The target is an immunity protein 63 domain-containing protein from Eubacteriales.

Target sequence: MLDTRYYEGYEGEGEVKVWSEENGNEDGIVIWIGFFNTILEGCFSSEFQKNGIIECYFNQDGFYDEKWEMKYPHIVLEELKRFNEKLLDTRNEEIIKKSKEVVEQLVSFINMAVRNEKNIYVEYD

Starting nanobody, numbered sequentially along the chain: EVQLVESGGGLVRAGGSLRLSCAASLRTSDLTIYFMGWFRQDPGKEREFVAAISWSSGITSYPDSVKGRFTISKDNARNAVYLQMNNLKPEDTAVYYCAVIAMSSSSKRPVTYWGQGTQVTVSS

Here is the predicted structure of the unmutated complex.
């Protein structure tokens, strides 16, 4: 089952799906691209994390790989836990609030998928 | 659209310094730059992250291989970044690519724009 709460109201705009397979079905979160970009701005840190989601974001050529496998979910969890709203350019309180909620939901989803030994994927659309 | 012009590469002895420059030429005024940075690549190898700077916060990030030797800086008015490379080693030899992650107001996702690269060669 996909949680679409963070894409509702943004149909027609870009999205990022973070998901795993559960009994032939997709479990995960669908995120408006604006929230995703905001999250990465807030997670950016002088502590570079090889094989994390920020490196993936930089290295996306955007044209040949339909999905990215999160081989090191604990690195991504460390990156997400660094989210700091003070680093954000936006002053939109609703965007900041929703981005914080998305970070919390992503951390919860990734932790659950790791506990259940599921592969996790990230996909732009 | 964004076009990137790198400069400042060349041949230098080990222990020397170079300063790379990259200027972004914006075709539209509605682009938001999220990050600018530098990558490098040897022939037949994967592109390696070298440095990045957040456009809004100014926070910089480096891998261990260059930390303490390389410094990225920016000029927001010129949409430019610079890479000061000190204490260069032969293993720093590569083509260095400038990168910009930016999004227009009409886009559905950010796009990474790449320069054409500038050669850095460090001799023993």
């Amino acid at each position: 089952m996909l949680d679409t709460r963070y894409y509702e109201g943004y149909e027609g705009e870009g999205e990022v799906k973070v998901w795993s397979e559960e009994n032939g079905n997709e479990d995960g979160i669908v995120i408006w691209i604006g929230f995703f970009n905001t999250i990465l701005e807030g997670c950016f840190s002088s502590e570079f994390q090889k094989n994390g989601i920020i490196e993936c974001y930089f290295n996306q050529d955007g044209f040949y790989d339909e999905k990215w496998e999160m081989k090191y979910p604990h690195i991504v969890l460390e990156e997400l836990k660094r989210f700091n709203e003070k680093l954000l350019d936006t002053r939109n309180e609703e965007i900041i609030k929703k981005s914080k909620e998305v970070v919390e939901q992503l951390v919860s989803f990734i932790n659950m998928a790791v506990r259940n030994e599921k592969n996790i994927y990230v996909e732009y659309d | 659209e964004v076009q990137l012009v790198e400069s400042g590469g060349g041949l230098v002895r080990a222990g020397g310094s170079l300063r790379l420059s990259c200027a972004a030429s914006l075709r539209t005024s509605d682009l938001t730059i999220y990050f600018m940075g530098w990558f490098r690549q040897d022939p037949g190898k994967e592109r390696e992250f070298v440095a990045a700077i957040s456009w809004s916060s100014g926070i910089t990030s480096y891998p261990d291989s260059v930390k303490g030797r390389f410094t990225i800086s920016k000029d927001n008015a010129r949409n430019a970044v610079y890479l000061q490379m000190n204490n260069l080693k032969p293993e720093d030899t590569a083509v260095y690519y400038c990168a910009v992650i930016a999004m227009s107001s009409s886009s559905k996702r950010p796009v990474t724009y790449w320069g054409q690269g500038t050669q850095v060669t460090v001799s023993s």

All structures and binding changes described here are predictions from a computational model, not measurements.

Our calculations indicate that Ser57→Met/Met103→Trp/Arg109→Ile strongly disfavors complex formation with the target. In the starting nanobody, Ser57 in CDR2 rests against target Leu87, while in CDR3 Met103 lies on target Ile33 and Arg109 grazes target Ile33 and Tyr124. The mutant cannot be placed reliably on the target, so there are no new contacts to interpret. Crowding by the larger side chains is conceivable, but no single swap can be blamed.

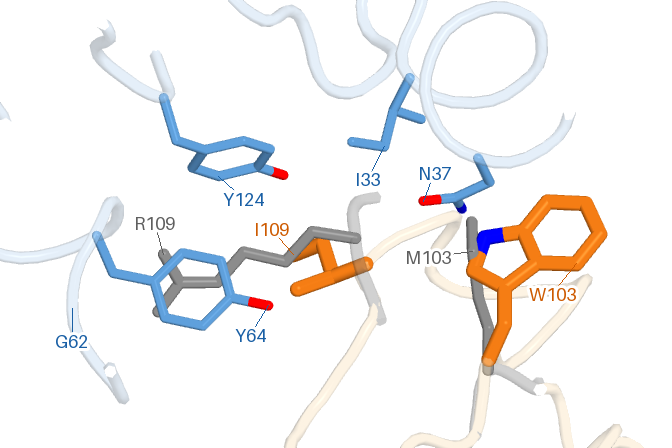
Arg109→Ile and Met103→Trp near target Ile33, Asn37 and Tyr124, with old side chains in gray, new ones in orange and target residues in blue. In every panel, a dashed line is a polar contact in that particular model; the text follows the consensus of the predictions, so the two can differ.

Binding after Pro110→Gly is predicted to be stronger. The CDR3 proline sits against target Ile33 and Tyr57; glycine gives up that packing and makes a hydrogen bond from its backbone to target Tyr124. Elsewhere, binder Phe35 trades target Tyr57 for Leu40, and binder Ser56 gains a hydrogen bond to target Glu41. Replacing a rigid ring with the smallest, most flexible residue probably lets the main chain settle against the target. This mutant becomes the parent sequence, on which further swaps are made.

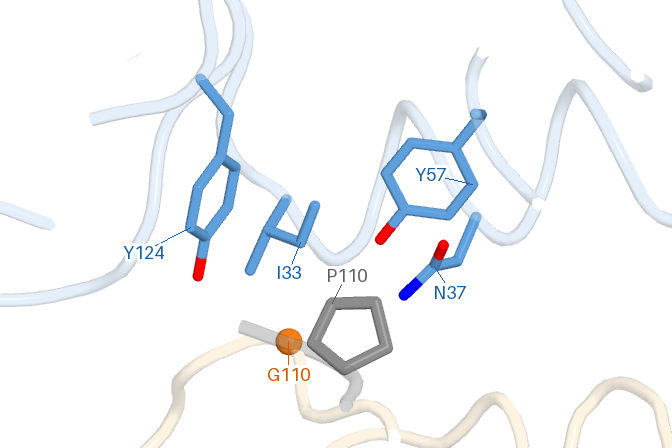
Pro110→Gly with target Ile33, Asn37, Tyr57 and Tyr124.

The Lys108→Ile/Arg109→Leu/Val111→His change in CDR3 is predicted to hurt binding. Ile108 keeps the lysine's contact with target Glu13 and its main-chain hydrogen bond to Gly14, and also reaches target Gly12 and Tyr124. Leu109 and His111 both meet target Tyr64, whereas their predecessors make little or no contact, and binder Thr112 gains hydrogen bonds to the backbone of target Tyr57 and Phe58. These added contacts do not explain the loss. One possibility is that removing positive charges is costly beside acidic target residues such as Glu13 and Asp125.

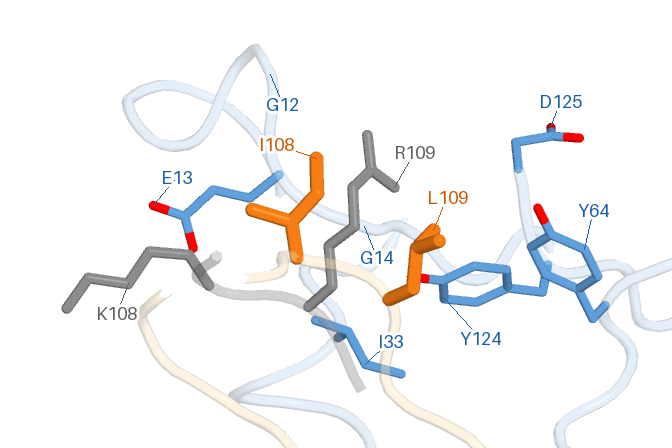
Lys108→Ile and Arg109→Leu with target Glu13, Gly14, Tyr64, Tyr124 and Asp125.

Thr60→Tyr weakens predicted binding to the target. In this CDR2 position, threonine and tyrosine alike only skim target Phe44, Ser45 and Ser46, although neighboring binder Ile59 picks up a contact with target Ser46 in the mutant. The aromatic ring finds no real partner, but the contacts give no clear reason for the decline.

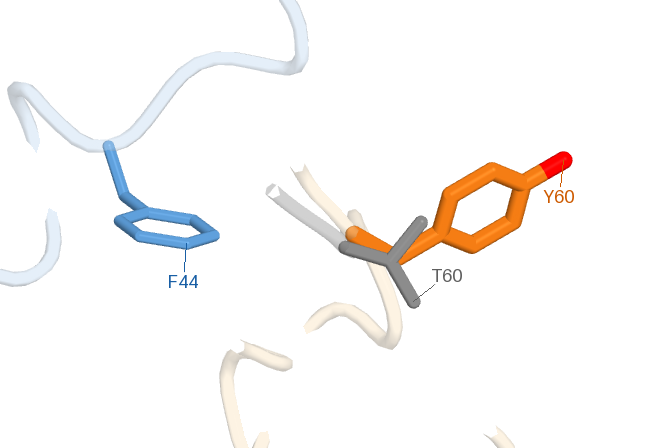
Thr60→Tyr beside target Phe44.

Our calculations indicate that Val111→His on its own is roughly neutral toward complex formation. Neither side chain holds a lasting contact with the target from this CDR3 position, which fits the lack of effect. The parent sequence still carries only Pro110→Gly.

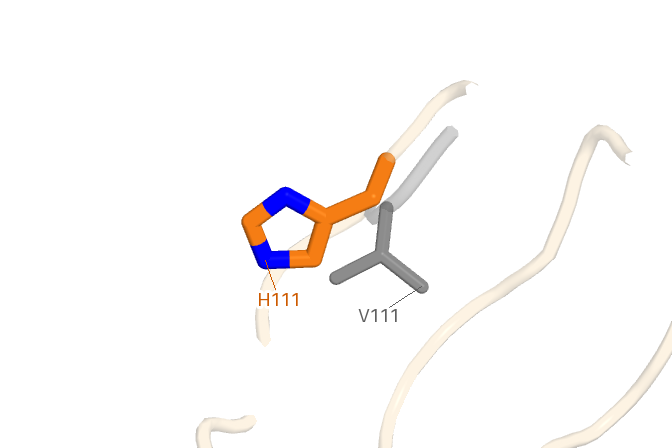
Val111→His, with no target residue near enough to be drawn.

Binding after Ile53→Val/Met103→Ile/Ser107→Thr is computed to be stronger. Position 53 in CDR2 just brushes target Phe44 before and after, and position 107 in CDR3 has no persistent contact in either form. The visible difference is at binder position 103, where isoleucine keeps the methionine's contact with target Ile33 and adds Asn37. A branched, less flexible side chain may fit this helical surface better, though the swaps are not tested separately. All three enter the parent sequence.

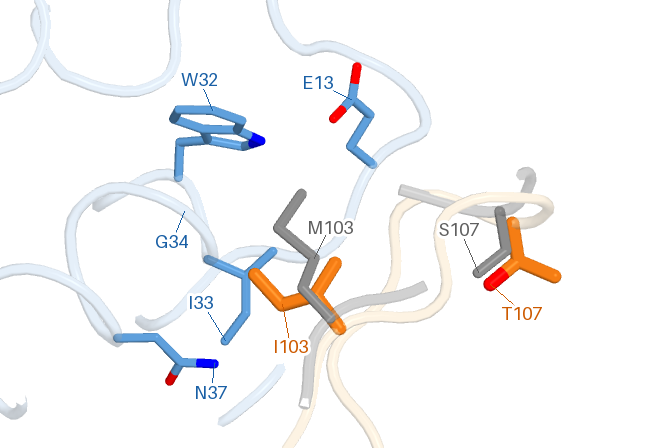
Met103→Ile and Ser107→Thr with target Glu13, Trp32, Ile33 and Asn37.

The Ser54→Asn change is expected to hurt binding. Ser54 in CDR2 lies against target Phe44, and asparagine keeps that contact while adding a hydrogen bond to the backbone of target Glu41. The contacts alone therefore do not account for the result. An amide must shed water to enter an interface, and the new bond may not repay that cost or the extra bulk.

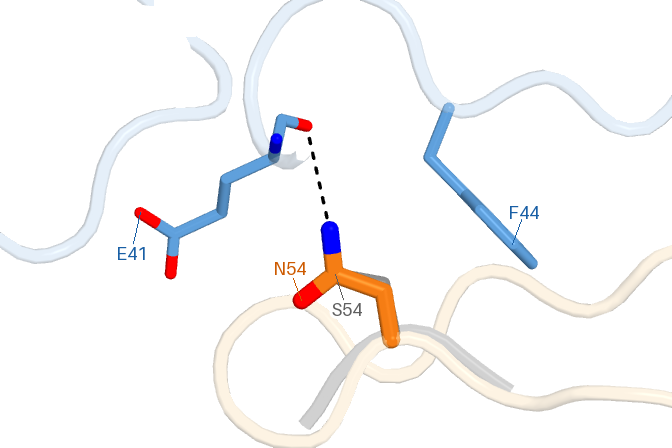
Ser54→Asn with target Glu41 and Phe44.

Arg109→Gly weakens modelled binding to the target. In the current parent sequence, this CDR3 arginine leans on target Tyr124, whereas glycine makes only glancing contact with target Ile33 and Tyr124. The swap removes packing surface and a positive charge near acidic target residues. It also puts a glycine next to binder Gly110, which may leave the loop too mobile. Arginine stays.

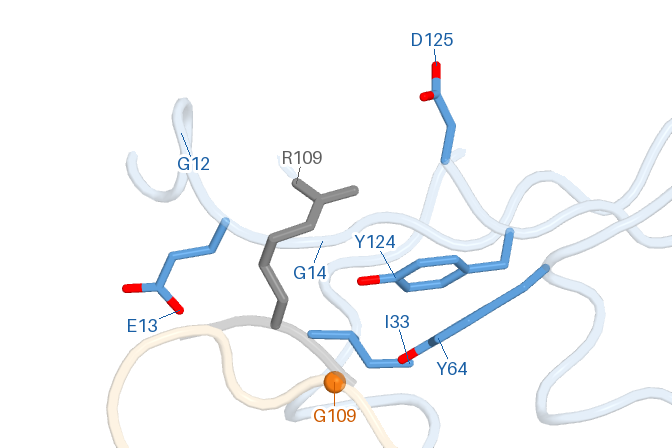
Arg109→Gly with target Glu13, Ile33, Tyr124 and Asp125.

Our calculations indicate that Tyr34→Phe makes little difference to complex formation. Either ring at this CDR1 position lies against target Asn37 and Glu41. Although those partners are polar, the tyrosine hydroxyl seems dispensable, suggesting that the ring provides the useful contact. The parent sequence retains tyrosine.

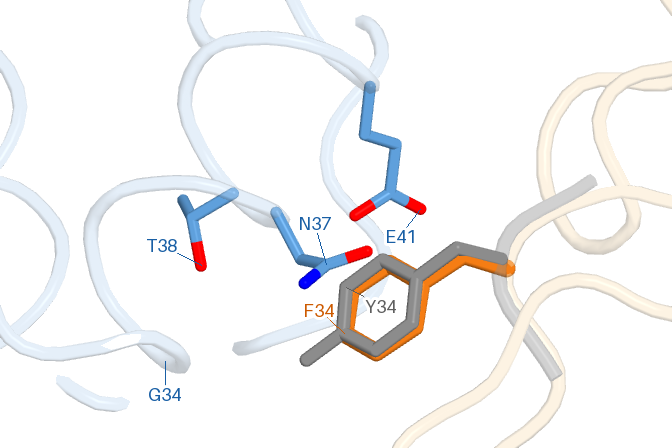
Tyr34→Phe with target Gly34, Asn37, Thr38 and Glu41.

Binding after Ser54→Tyr is predicted to be much weaker. Tyrosine loses the serine's contact with target Phe44 and instead presses against target Glu41 and hydrogen-bonds to it. Binder Ser56 switches its hydrogen bond from target Glu41 to Asp89, while binder Phe35 and Ile59 lose target Leu40 and Ser45, respectively. New bonds from binder Tyr34 and Thr112 to the target backbone do not compensate. Together with the asparagine mutant, this suggests that position 54 has room only for a small residue.

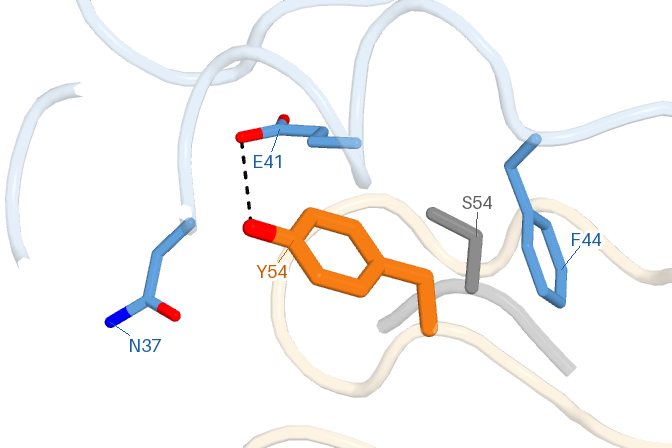
Ser54→Tyr with target Asn37, Glu41 and Phe44.

The Ser57→Gly/Arg109→Gln/Gly110→Asp change is computed to hurt binding severely. Gly57 loses the serine's contact with target Leu87, and Gln109 lies on target Glu13 instead of Tyr124. Asp110 gives up the glycine's main-chain hydrogen bonds to target Tyr64 and Tyr124 and brings a charged side chain against nonpolar target Ile33. Any of these could contribute, and together they appear to outweigh gains that include a salt bridge between binder Arg47 and target Asp61.

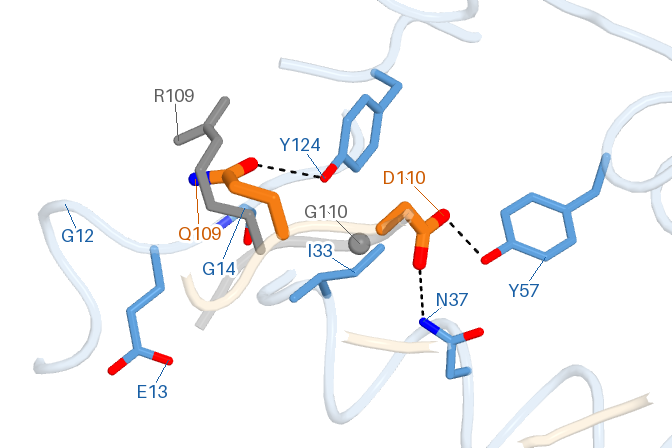
Arg109→Gln and Gly110→Asp with target Glu13, Ile33, Tyr57 and Tyr124.

Val111→His, now made in the parent sequence containing Val53, Ile103 and Thr107, strengthens predicted binding to the target. Valine only grazes target Tyr64, and histidine is similarly peripheral to target Tyr57, Gln60 and Asp61. The gains appear in its CDR3 neighbors: Arg109 hydrogen-bonds to the backbone of target Asp125, and Thr112 to that of target Tyr57 and Phe58. Histidine may thus act indirectly, through the position of the loop. Since the same swap is neutral in the earlier parent sequence, its value seems to depend on context. His111 is carried forward.

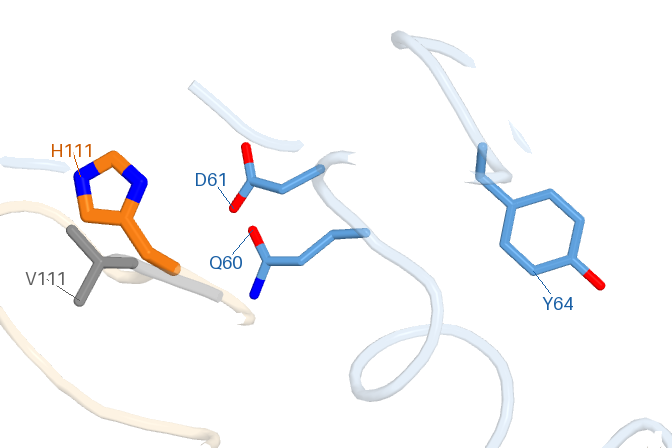
Val111→His with target Gln60, Asp61 and Tyr64.

Our calculations indicate that Ile101→Leu is about neutral toward complex formation. Both isomers at this CDR3 position nestle against target Tyr57 and Phe58. Binder Phe35 gains a contact with target Ile54, while binder Thr112 loses its bond to the backbone of target Tyr57. The aromatic patch apparently accepts either aliphatic shape, and the parent sequence keeps isoleucine.

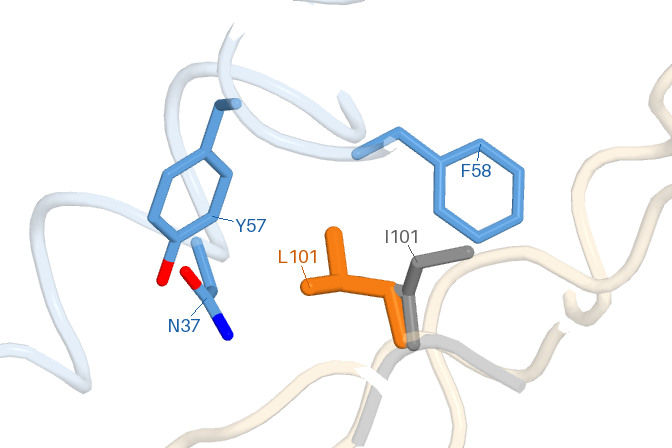
Ile101→Leu with target Asn37, Tyr57 and Phe58.

Binding after Phe35→Ala is expected to be far weaker. The CDR1 phenylalanine spans target Leu40, Glu41, Phe44 and Phe58, of which alanine reaches only Phe58. The surroundings also rearrange: binder Tyr34 moves from target Asn37 to Leu40, and binder Ile103 loses target Ile33. The ring probably fills a central hydrophobic space that a methyl group cannot.

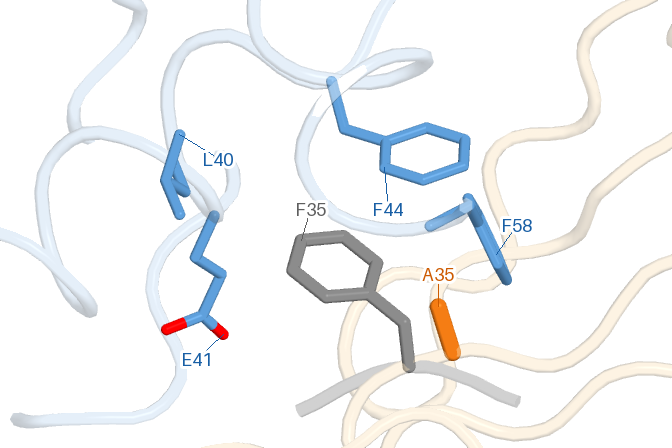
Phe35→Ala with target Leu40, Glu41, Phe44 and Phe58.

The Ser61→Asp change is predicted to hurt binding greatly. Ser61 in CDR2 sits against target Phe44 and hydrogen-bonds to the backbone of target Ser45. No dependable bound arrangement emerges for the mutant, so any explanation rests on the parent sequence. Aspartate normally cannot donate a side-chain hydrogen bond as serine can, and its charge would likely be costly to bury beside an aromatic ring.

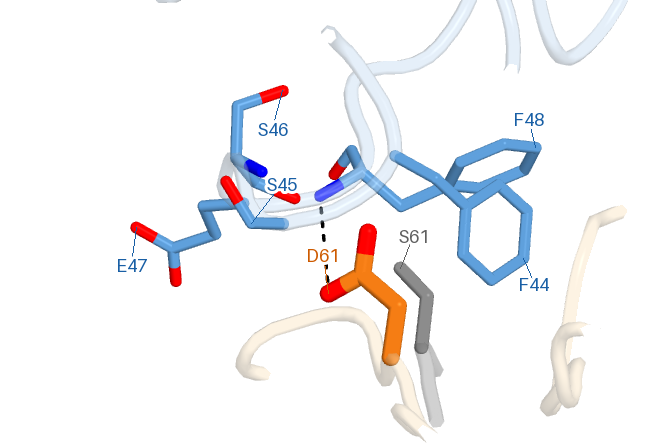
Ser61→Asp with the target segment from Phe44 to Phe48.

Thr112→Leu sharply weakens computed binding to the target. The CDR3 threonine hydrogen-bonds to the backbone of target Tyr57 and Phe58 and also packs against the latter. Leucine, lacking a hydroxyl, only skims those residues and target Asp61. Binder framework residues Phe39, Arg47 and Trp114 all lose interactions with target Asn59 as well, suggesting that the small polar side chain helps seat this whole side of the interface.

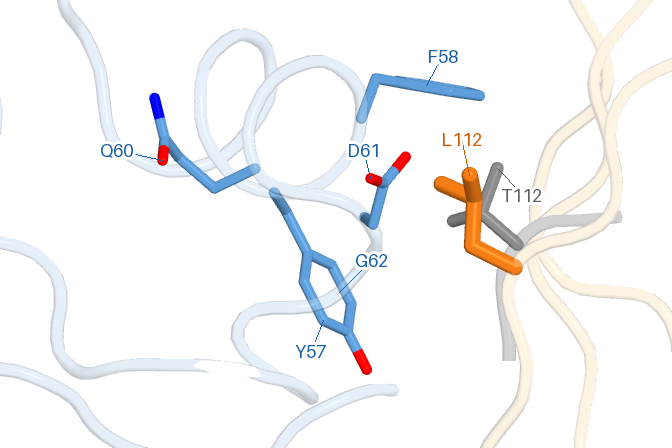
Thr112→Leu with target Tyr57, Phe58, Gln60 and Asp61.

Our calculations indicate that Ser57→Asp/Thr60→Ala/Ser61→Ile in CDR2 strongly disfavors complex formation. Position 57 is at the fringe of target Leu87 before and after, and Ala60 loses the threonine's faint contact with the target's Phe44 loop. Ile61 touches target Phe44, Ser46 and Phe48 but forfeits the serine's bond to the Ser45 backbone. Farther away, binder Ile103 and Lys108 lose target Ile33 and Glu13, respectively. The swaps cannot be separated, but a need for the Ser61 hydroxyl would fit both this mutant and Ser61→Asp.

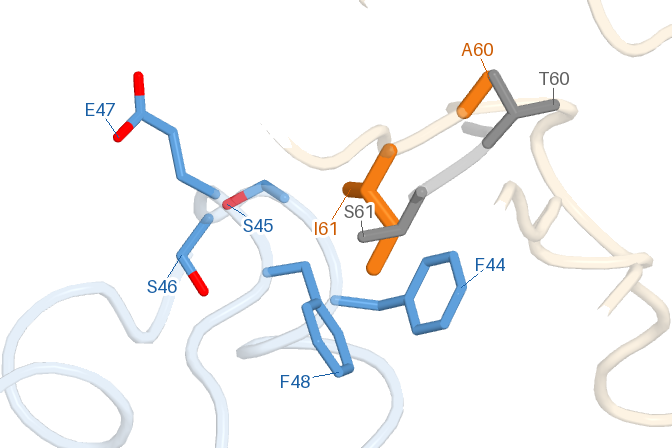
Ser61→Ile and Thr60→Ala with target Phe44, Ser45, Ser46 and Phe48.

The best design overall carries Ile53→Val/Met103→Ile/Ser107→Thr/Pro110→Gly/Val111→His. It is predicted to bind far better than the starting nanobody, and its interface is modelled with confidence.

Final sequence: EVQLVESGGGLVRAGGSLRLSCAASLRTSDLTIYFMGWFRQDPGKEREFVAAVSWSSGITSYPDSVKGRFTISKDNARNAVYLQMNNLKPEDTAVYYCAVIAISSSTKRGHTYWGQGTQVTVSS

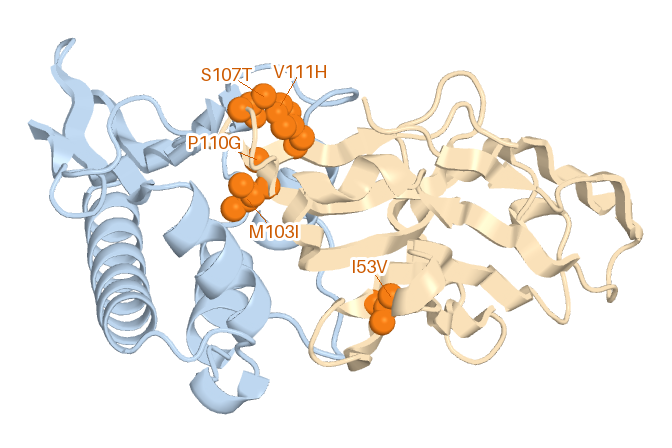
The final complex, with the target in pale blue, the binder in pale orange and the side chains that differ from the start as orange spheres.

The predictions favor a binder that covers target Phe44, Phe48, Tyr57 and Phe58 with nonpolar side chains. On the nanobody, this means a large aromatic residue at position 35 and isoleucine or leucine at 101, supported by framework Phe39, Phe49 and Pro63, which are not varied here. Against the target helix bearing Ile33 and Asn37, either tyrosine or phenylalanine serves at binder position 34, and isoleucine at 103 belongs to a favorable combination.

Around that core, the predictions favor small hydroxyl-bearing side chains: binder Ser61 and Thr112 to hydrogen-bond to the target backbone, and Ser54 to fit against target Phe44. CDR3 does best with glycine at 110, arginine at 109 near target Asp125, lysine retained at 108 beside target Glu13 and, once the other accepted swaps are present, histidine at 111. The changes to avoid in the binder are added bulk at 54 or 60, loss of the ring at 35, replacement of the hydroxyl at 61 or 112, and removal of the arginine at 109. Extra contacts alone are a poor guide, since several mutants gain them and are still predicted to bind more weakly.